Researcher: The target is an N-acetyltransferase domain-containing protein: MTQYPTPTNEPILPSGRSLSSGHSPAMVRVLTSADRERLLTHFLALDTEDRLLRFGQAAPDHVIENYVRSMDFTRDTVFGVFDHQLQLMGVGHLAYLPADGNGRTAEFGVSVLEAARGQGVGTKLFERAAIRSRNTHVTTLYMHCLSRNSTMMHIAKKSGMKIEYAYGEADAYLSLDPADQSSIIAEMLQEQAAVFDYALKRQARQASRLIETILPQAVAA

The starting minibinder is: MRSIPDEAAEIRALIAGGDSPYYILYRLRKAFRRAAKRFEASGSPEAESDFEAVRKLLQDYKESLMQ

Predicted structure:
Amino acid sequence: MTQYPTPTNEPILPSGRSLSSGHSPAMVRVLTSADRERLLTHFLALDTEDRLLRFGQAAPDHVIENYVRSMDFTRDTVFGVFDHQLQLMGVGHLAYLPADGNGRTAEFGVSVLEAARGQGVGTKLFERAAIRSRNTHVTTLYMHCLSRNSTMMHIAKKSGMKIEYAYGEADAYLSLDPADQSSIIAEMLQEQAAVFDYALKRQARQASRLIETILPQAVAA
Amino acid sequence: MRSIPDEAAEIRALIAGGDSPYYILYRLRKAFRRAAKRFEASGSPEAESDFEAVRKLLQDYKESLMQ
Repeated sequence: MTQYPTPTNEPILPSGRSLSSGHSPAMVRVLTSADRERLLTHFLALDTEDRLLRFGQAAPDHVIENYVRSMDFTRDTVFGVFDHQLQLMGVGHLAYLPADGNGRTAEFGVSVLEAARGQGVGTKLFERAAIRSRNTHVTTLYMHCLSRNSTMMHIAKKSGMKIEYAYGEADAYLSLDPADQSSIIAEMLQEQAAVFDYALKRQARQASRLIETILPQAVAA
Repeated sequence: MRSIPDEAAEIRALIAGGDSPYYILYRLRKAFRRAAKRFEASGSPEAESDFEAVRKLLQDYKESLMQ
């Protein structure tokens, strides 16, 4: 029936934390063309409903392959959130539209794999994209989704976007302040933090793989 | 402001020119909303025809992206 996010919960998640501090913050990393295989894996892991929510249609695999192949990392910015196994769990695509006399519009699209939902990943991807948009002279951040896309509608409402509904779909618009010193510094710090986080996850994964090759697998599922 | 048929013609030119699907969809969605509002407000045959033409163009374009 109704699925509303609870504003505060104490997530019951692995190892040793209270609800308010139990998750590592979602670290949003800028992706490059070197990440295309991870992007392909992410989008192919979406089921039919999630593809419909992300693309507006239930895109078959070959369409997804073409989308990922044609991603233009020089025109657009693509963001990712990785888990501890370096799986790409969330993707944000910031696509720039041609400027007009009233400024520049960019469109944001997001997908989060089921296992990573309910942890604020989509919101973090959006917030990071909004800072990038300010720092790249975007005046309007735009989202389009089915009106039943609860993740996107939550992001739009929480961010104070102006939402227009029609025919089961929603268009959401956010007017952005121009870049300033604070937004430029925030982006630099967030990207550095994300680079460091990714490096730590890579080291941890490498250590785990070495342990698995040295020690017998004592536990099987 | 451009007439809805003129807007649709410009969008067809963007499609033929191979412009970004993001930009084409953005333009199509805006045209669709404008045509829908005009049809809902007046109910005239011209508004209905414009709305149906844009709806079909948007749907055809979306389907072309799935091929």

All structures and binding effects discussed here are computed, not measured.

In the first round, does F32M+R33Y+A36S+K62L in the binder enhance affinity, reduce it, or leave it unchanged?

Modeller: It is predicted to reduce affinity sharply. Binder R33 and K62 form salt bridges with target D171 and E169, respectively, which their uncharged replacements cannot do. Position 33 also loses its hydrogen bond to the target's E164 backbone, and position 32 loses its packing against target Y167. Lost charge pairing is a plausible cause, though no swap is isolated. The starting design remains the parent sequence.

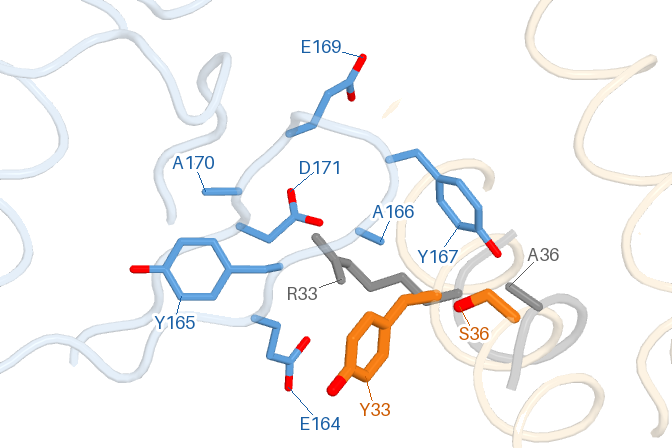
R33Y and A36S near target E164, Y167 and D171, with old side chains gray, new ones orange and target residues blue. Here and below, any dashes link polar atoms that lie close in one sampled model; the description keeps to bonds found in a majority of the models.

Researcher: Which binds more strongly, R33K+F51A+L65P+Q67V or the parent sequence?

Modeller: The parent sequence, by a wide predicted margin. Binder K33 pairs with target E164 and D171, but the small A51 no longer reaches target Y167, and V67 lacks the backbone hydrogen bond to target H62. Proline may also distort the end of the binder's third helix, where K62 and M66 lose their packing against target Q57.

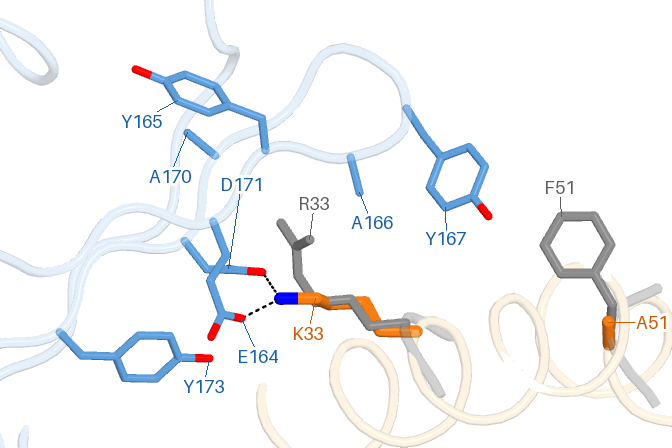
R33K and F51A near target E164, Y167 and D171.

Researcher: Does S20Y bind less or more avidly than the parent sequence?

Modeller: More avidly, the predictions say. Serine in this binder loop only grazes target R75. Tyrosine lies against R75 and hydrogen-bonds to both it and target D76, so the gain likely comes from a longer side chain that combines a ring with a polar tip. S20Y joins the parent sequence.

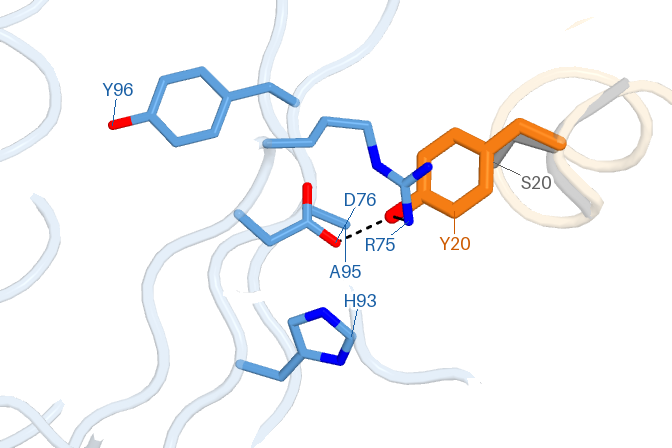
S20Y near target R75 and D76.

Researcher: How would you classify the effect of A8L on affinity?

Modeller: As neutral in the predictions, and it is not kept. Position 8 sits in the binder's first helix, where neither alanine nor leucine makes lasting contact with the target.

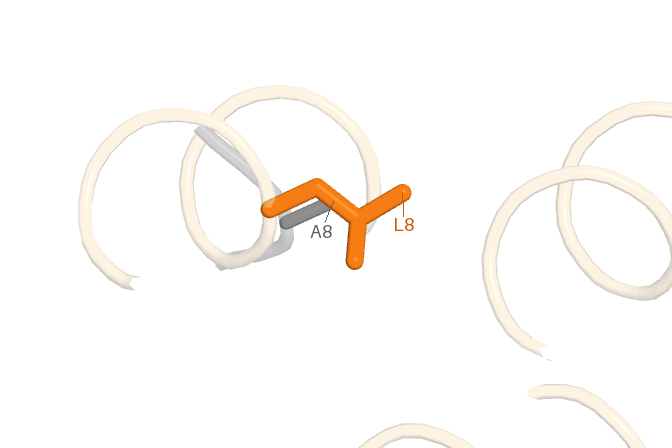
A8L, with no target residue close enough to be drawn.

Researcher: How does Y20E+Y23F+Y26F+L65F rank against the parent sequence?

Modeller: The parent sequence is expected to bind far more strongly. Binder E20 makes a salt bridge with target R75 but gives up tyrosine's hydrogen bond to target D76. The phenylalanines at 23 and 26 preserve the tyrosines' packing, while binder M66 slips off target V63. Undoing the gain at position 20 may contribute, but the contacts do not fully explain so large a drop.

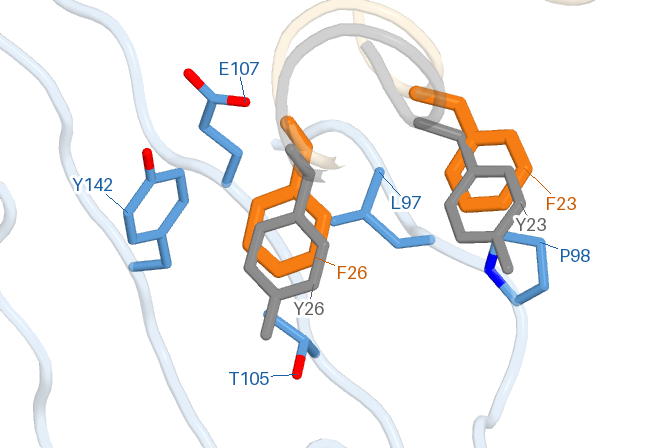
Y26F and Y23F near target L97, P98, T105 and Y142.

Researcher: Is Y26R a less or more avid binder than the parent sequence?

Modeller: Much less avid, as modelled. Y26, in the binder's second helix, rests against target L97, T105 and Y142. Arginine retains the contacts with L97 and Y142 but loses T105. This largely nonpolar patch probably suits an aromatic ring better than a flexible, charged chain.

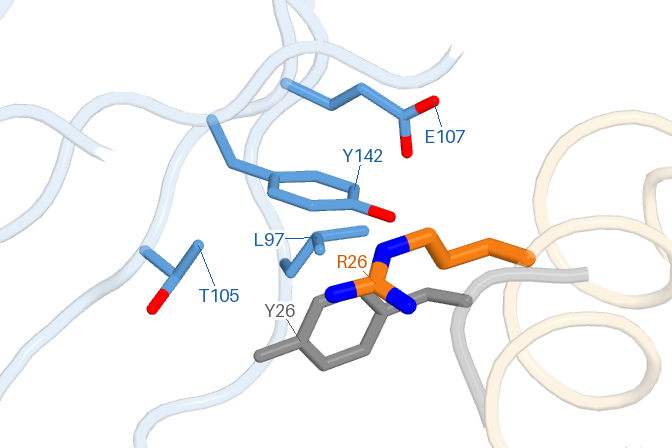
Y26R near target L97, T105 and Y142.

Researcher: Is L58Y affinity-enhancing, affinity-reducing or neutral?

Modeller: It is computed to be neutral. Leucine in the binder's third helix has no stable target partner, whereas tyrosine packs against target E169 and hydrogen-bonds to it. Binder R29 also gains a hydrogen bond to target H144, while binder Y23 loses target L97. New contacts need not bring a net gain, and the parent sequence stays as it is.

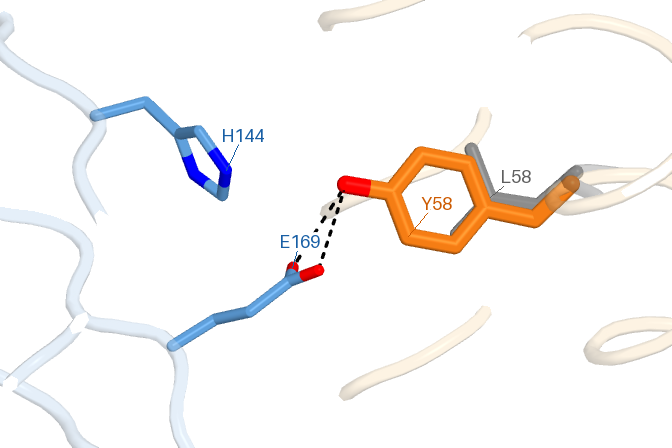
L58Y near target H144 and E169.

Researcher: Between A36G and the parent sequence, which is the stronger binder?

Modeller: Neither; they look equivalent in the predictions, so the swap is not adopted. Binder A36 sits against target Y167, and glycine only brushes it. That methyl group apparently contributes little.

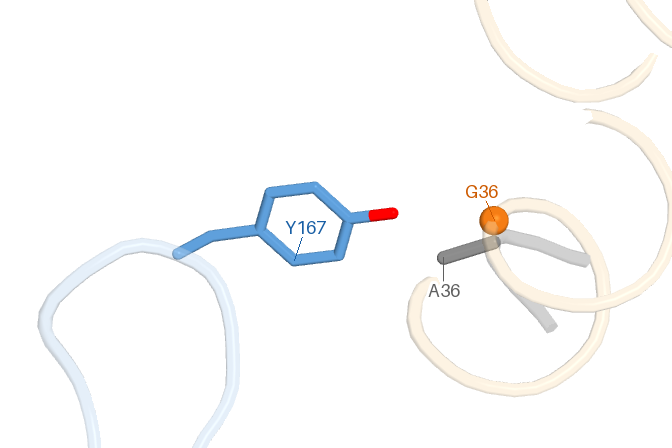
A36G near target Y167.

Researcher: Does Y23E make the binder hold the target less or more avidly?

Modeller: About equally avidly, by prediction. Binder Y23 lies against target loop residues L97 and P98. Glutamate keeps only P98, while binder Y20 gains a hydrogen bond to the target's Y96 backbone. The ring at 23 seems dispensable, but the parent sequence is unchanged.

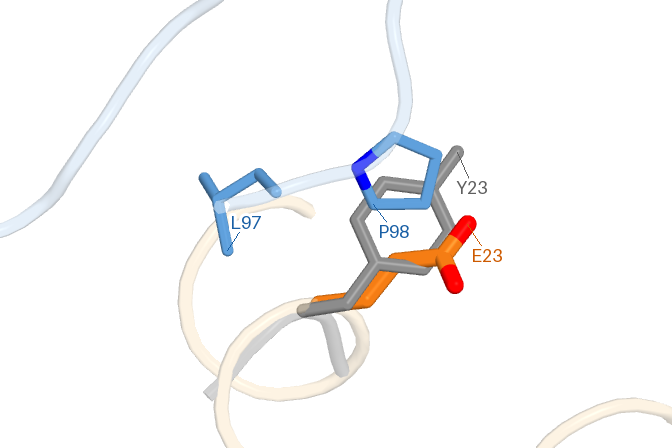
Y23E near target L97 and P98.

Researcher: What is the effect of Y22W+Y23D+R33V+A36S on affinity?

Modeller: A large predicted reduction. Binder W22 still packs against target H93, A95 and E107 and adds target Y67, but lacks tyrosine's hydrogen bond to H93. Binder V33 loses arginine's salt bridges with target E164 and D171 and its hydrogen bond to target Y173. Earlier swaps at 23 and 36 are tolerated alone, so I suspect position 22, position 33 or both.

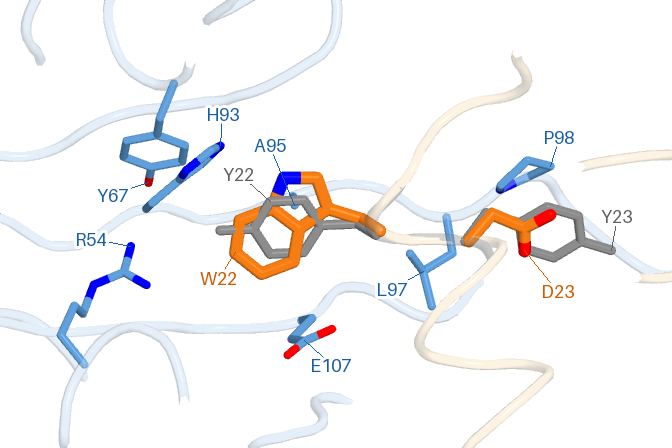
Y22W and Y23D near target Y67, H93, A95, P98 and E107.

Researcher: Rank Y22D+Y23T+R29W+F32K against the parent sequence.

Modeller: The parent sequence binds far more strongly in the predictions, and the variant docks differently. Binder position 22 leaves the patch around target H93 to pair with target R75, and position 23 disengages. Position 29 trades its salt bridge with target E107 for packing against target L97, T105 and Y142, while position 32 leaves target Y167 to pair with D171. The new contacts apparently cannot replace the old arrangement.

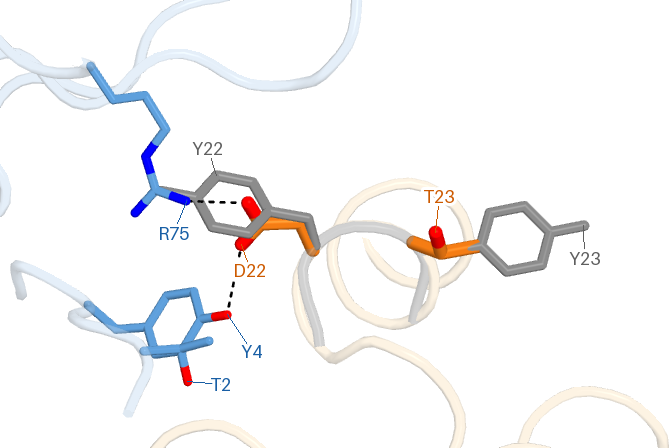
Y22D and Y23T near target T2, Y4 and R75, with the old binder laid onto the new pose.

Researcher: Does F32H+R33K+A36G+L58Y bind less or more avidly than the parent sequence?

Modeller: More avidly, as computed, and all these swaps are carried forward. Binder H32 keeps a ring against target Y167, which G36 only skims. Binder K33 preserves the links to target E164, D171 and Y173 and packs against A166. Binder Y58 engages target E169, and binder R29 gains hydrogen bonds to target Y142 and H144. A36G and L58Y each look neutral alone, so the gain may come from position 32, position 33 or the combination.

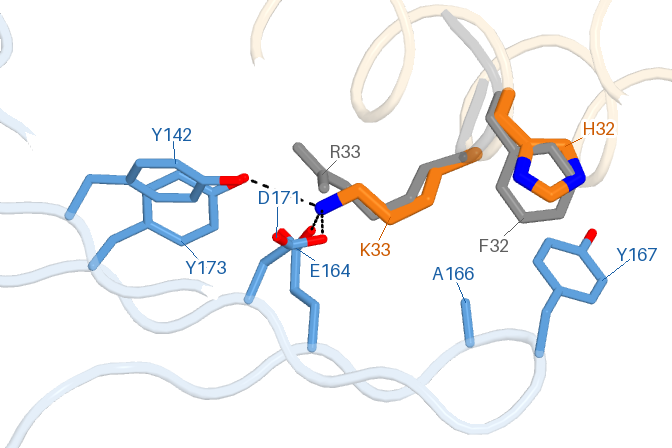
R33K and F32H near target E164, A166, Y167, D171 and Y173.

Researcher: How would you classify Y20N+R29A+F51L+Q67L relative to this new parent sequence?

Modeller: As strongly affinity-reducing in the predictions. Binder N20 loses the hydrogen bonds to target R75 and D76. Binder A29 loses the salt bridge with target E107 and the hydrogen bonds to target Y142 and H144, and binder L51 lets go of target Y167. Any of these could matter. Binder L67 keeps the bond to target H62, which runs through the backbone.

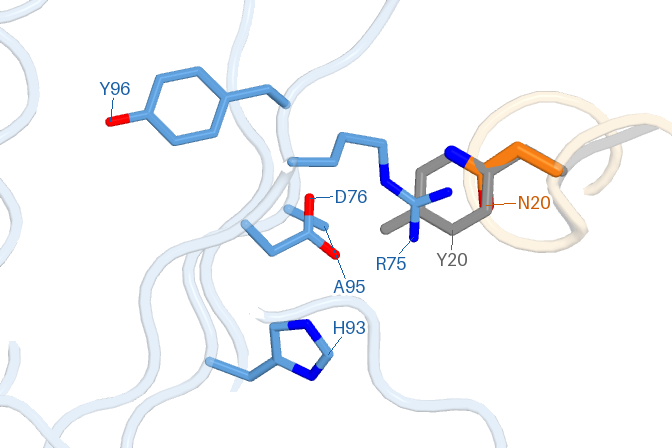
Y20N near target R75, D76 and Y96.

Researcher: Which is stronger, Y26R+K62E+L65F+Q67E or the parent sequence?

Modeller: The parent sequence is predicted to be much stronger. The variant cannot be placed reliably on the target, so its contacts are unknown. Y26R is already unfavorable alone, and K62E would put a negative charge beside target E169, the lysine's former partner. Both are plausible causes.

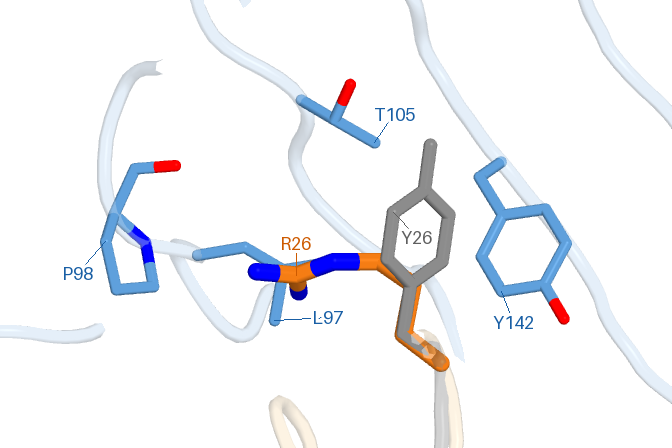
Y26R near target L97, T105 and Y142, with the variant laid onto the earlier design's pose.

Researcher: Is binding less or more avid with R29K+F51A+L65I+Q67N?

Modeller: Far less avid, as modelled. Binder K29 stays against target H144 but makes neither arginine's salt bridge with target E107 nor its hydrogen bonds, suggesting that charge alone cannot replace the branched guanidinium group. Binder positions 51 and 32 also lose target Y167, so the drop cannot be assigned to R29K alone.

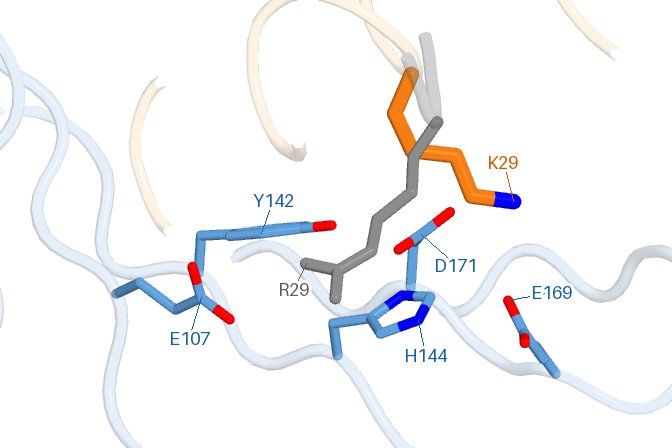
R29K near target E107, Y142 and H144.

Researcher: Is Y23D+K33R+E52L+E63R enhancing, reducing or neutral for affinity?

Modeller: Neutral, by prediction, so the parent sequence stands. Binder R33 keeps lysine's links to target E164, D171 and Y173, and binder D23 still meets target P98. Positions 52 and 63 hardly engage the target before or after. Binder Y20 exchanges its hydrogen bond to target D76 for one to the Y96 backbone and adds packing against target L97 and P98.

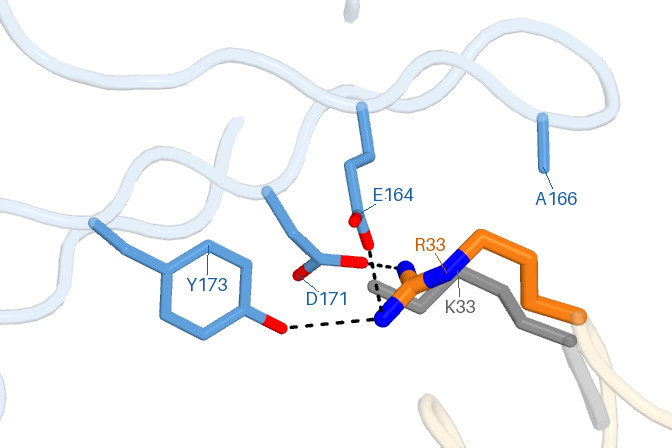
K33R near target E164, A166, D171 and Y173.

Researcher: Which design comes out best overall?

Modeller: The one carrying S20Y+F32H+R33K+A36G+L58Y. It has a confidently modelled interface and is predicted to bind far better than the start. Its sequence is: MRSIPDEAAEIRALIAGGDYPYYILYRLRKAHKRAGKRFEASGSPEAESDFEAVRKLYQDYKESLMQ

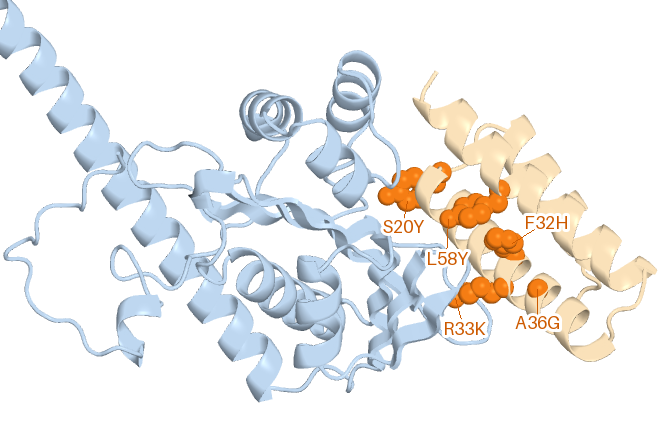
The whole final complex, with the target pale blue, the binder pale orange and side chains that differ from the start as orange spheres.

Researcher: What does this target want from a binder?

Modeller: The clearest predictions, from single swaps, favor tyrosine at binder position 20 beside target R75 and D76, and tyrosine over arginine at 26 against target L97, T105 and Y142.

Combined swaps suggest the rest. They favor binder Y22 hydrogen-bonding to target H93, arginine specifically at 29 for target E107, and either lysine or arginine at 33 for target E164 and D171. Rings at binder 32 and 51 suit target Y167, and binder K62 complements target E169. Binder Y58 also meets E169, though without a predicted gain alone. Binder M66 packs against target Q57, A59 and V63, but is never varied. Binder positions 8, 23, 36, 52 and 63 appear tolerant.

The predictions argue against removing the positive charge at 29, 33 or 62, replacing the rings at 20, 26 or 51 with small or charged side chains, or putting proline into the third helix. They favor keeping aromatic packing together with basic side chains that reach the target's acidic residues.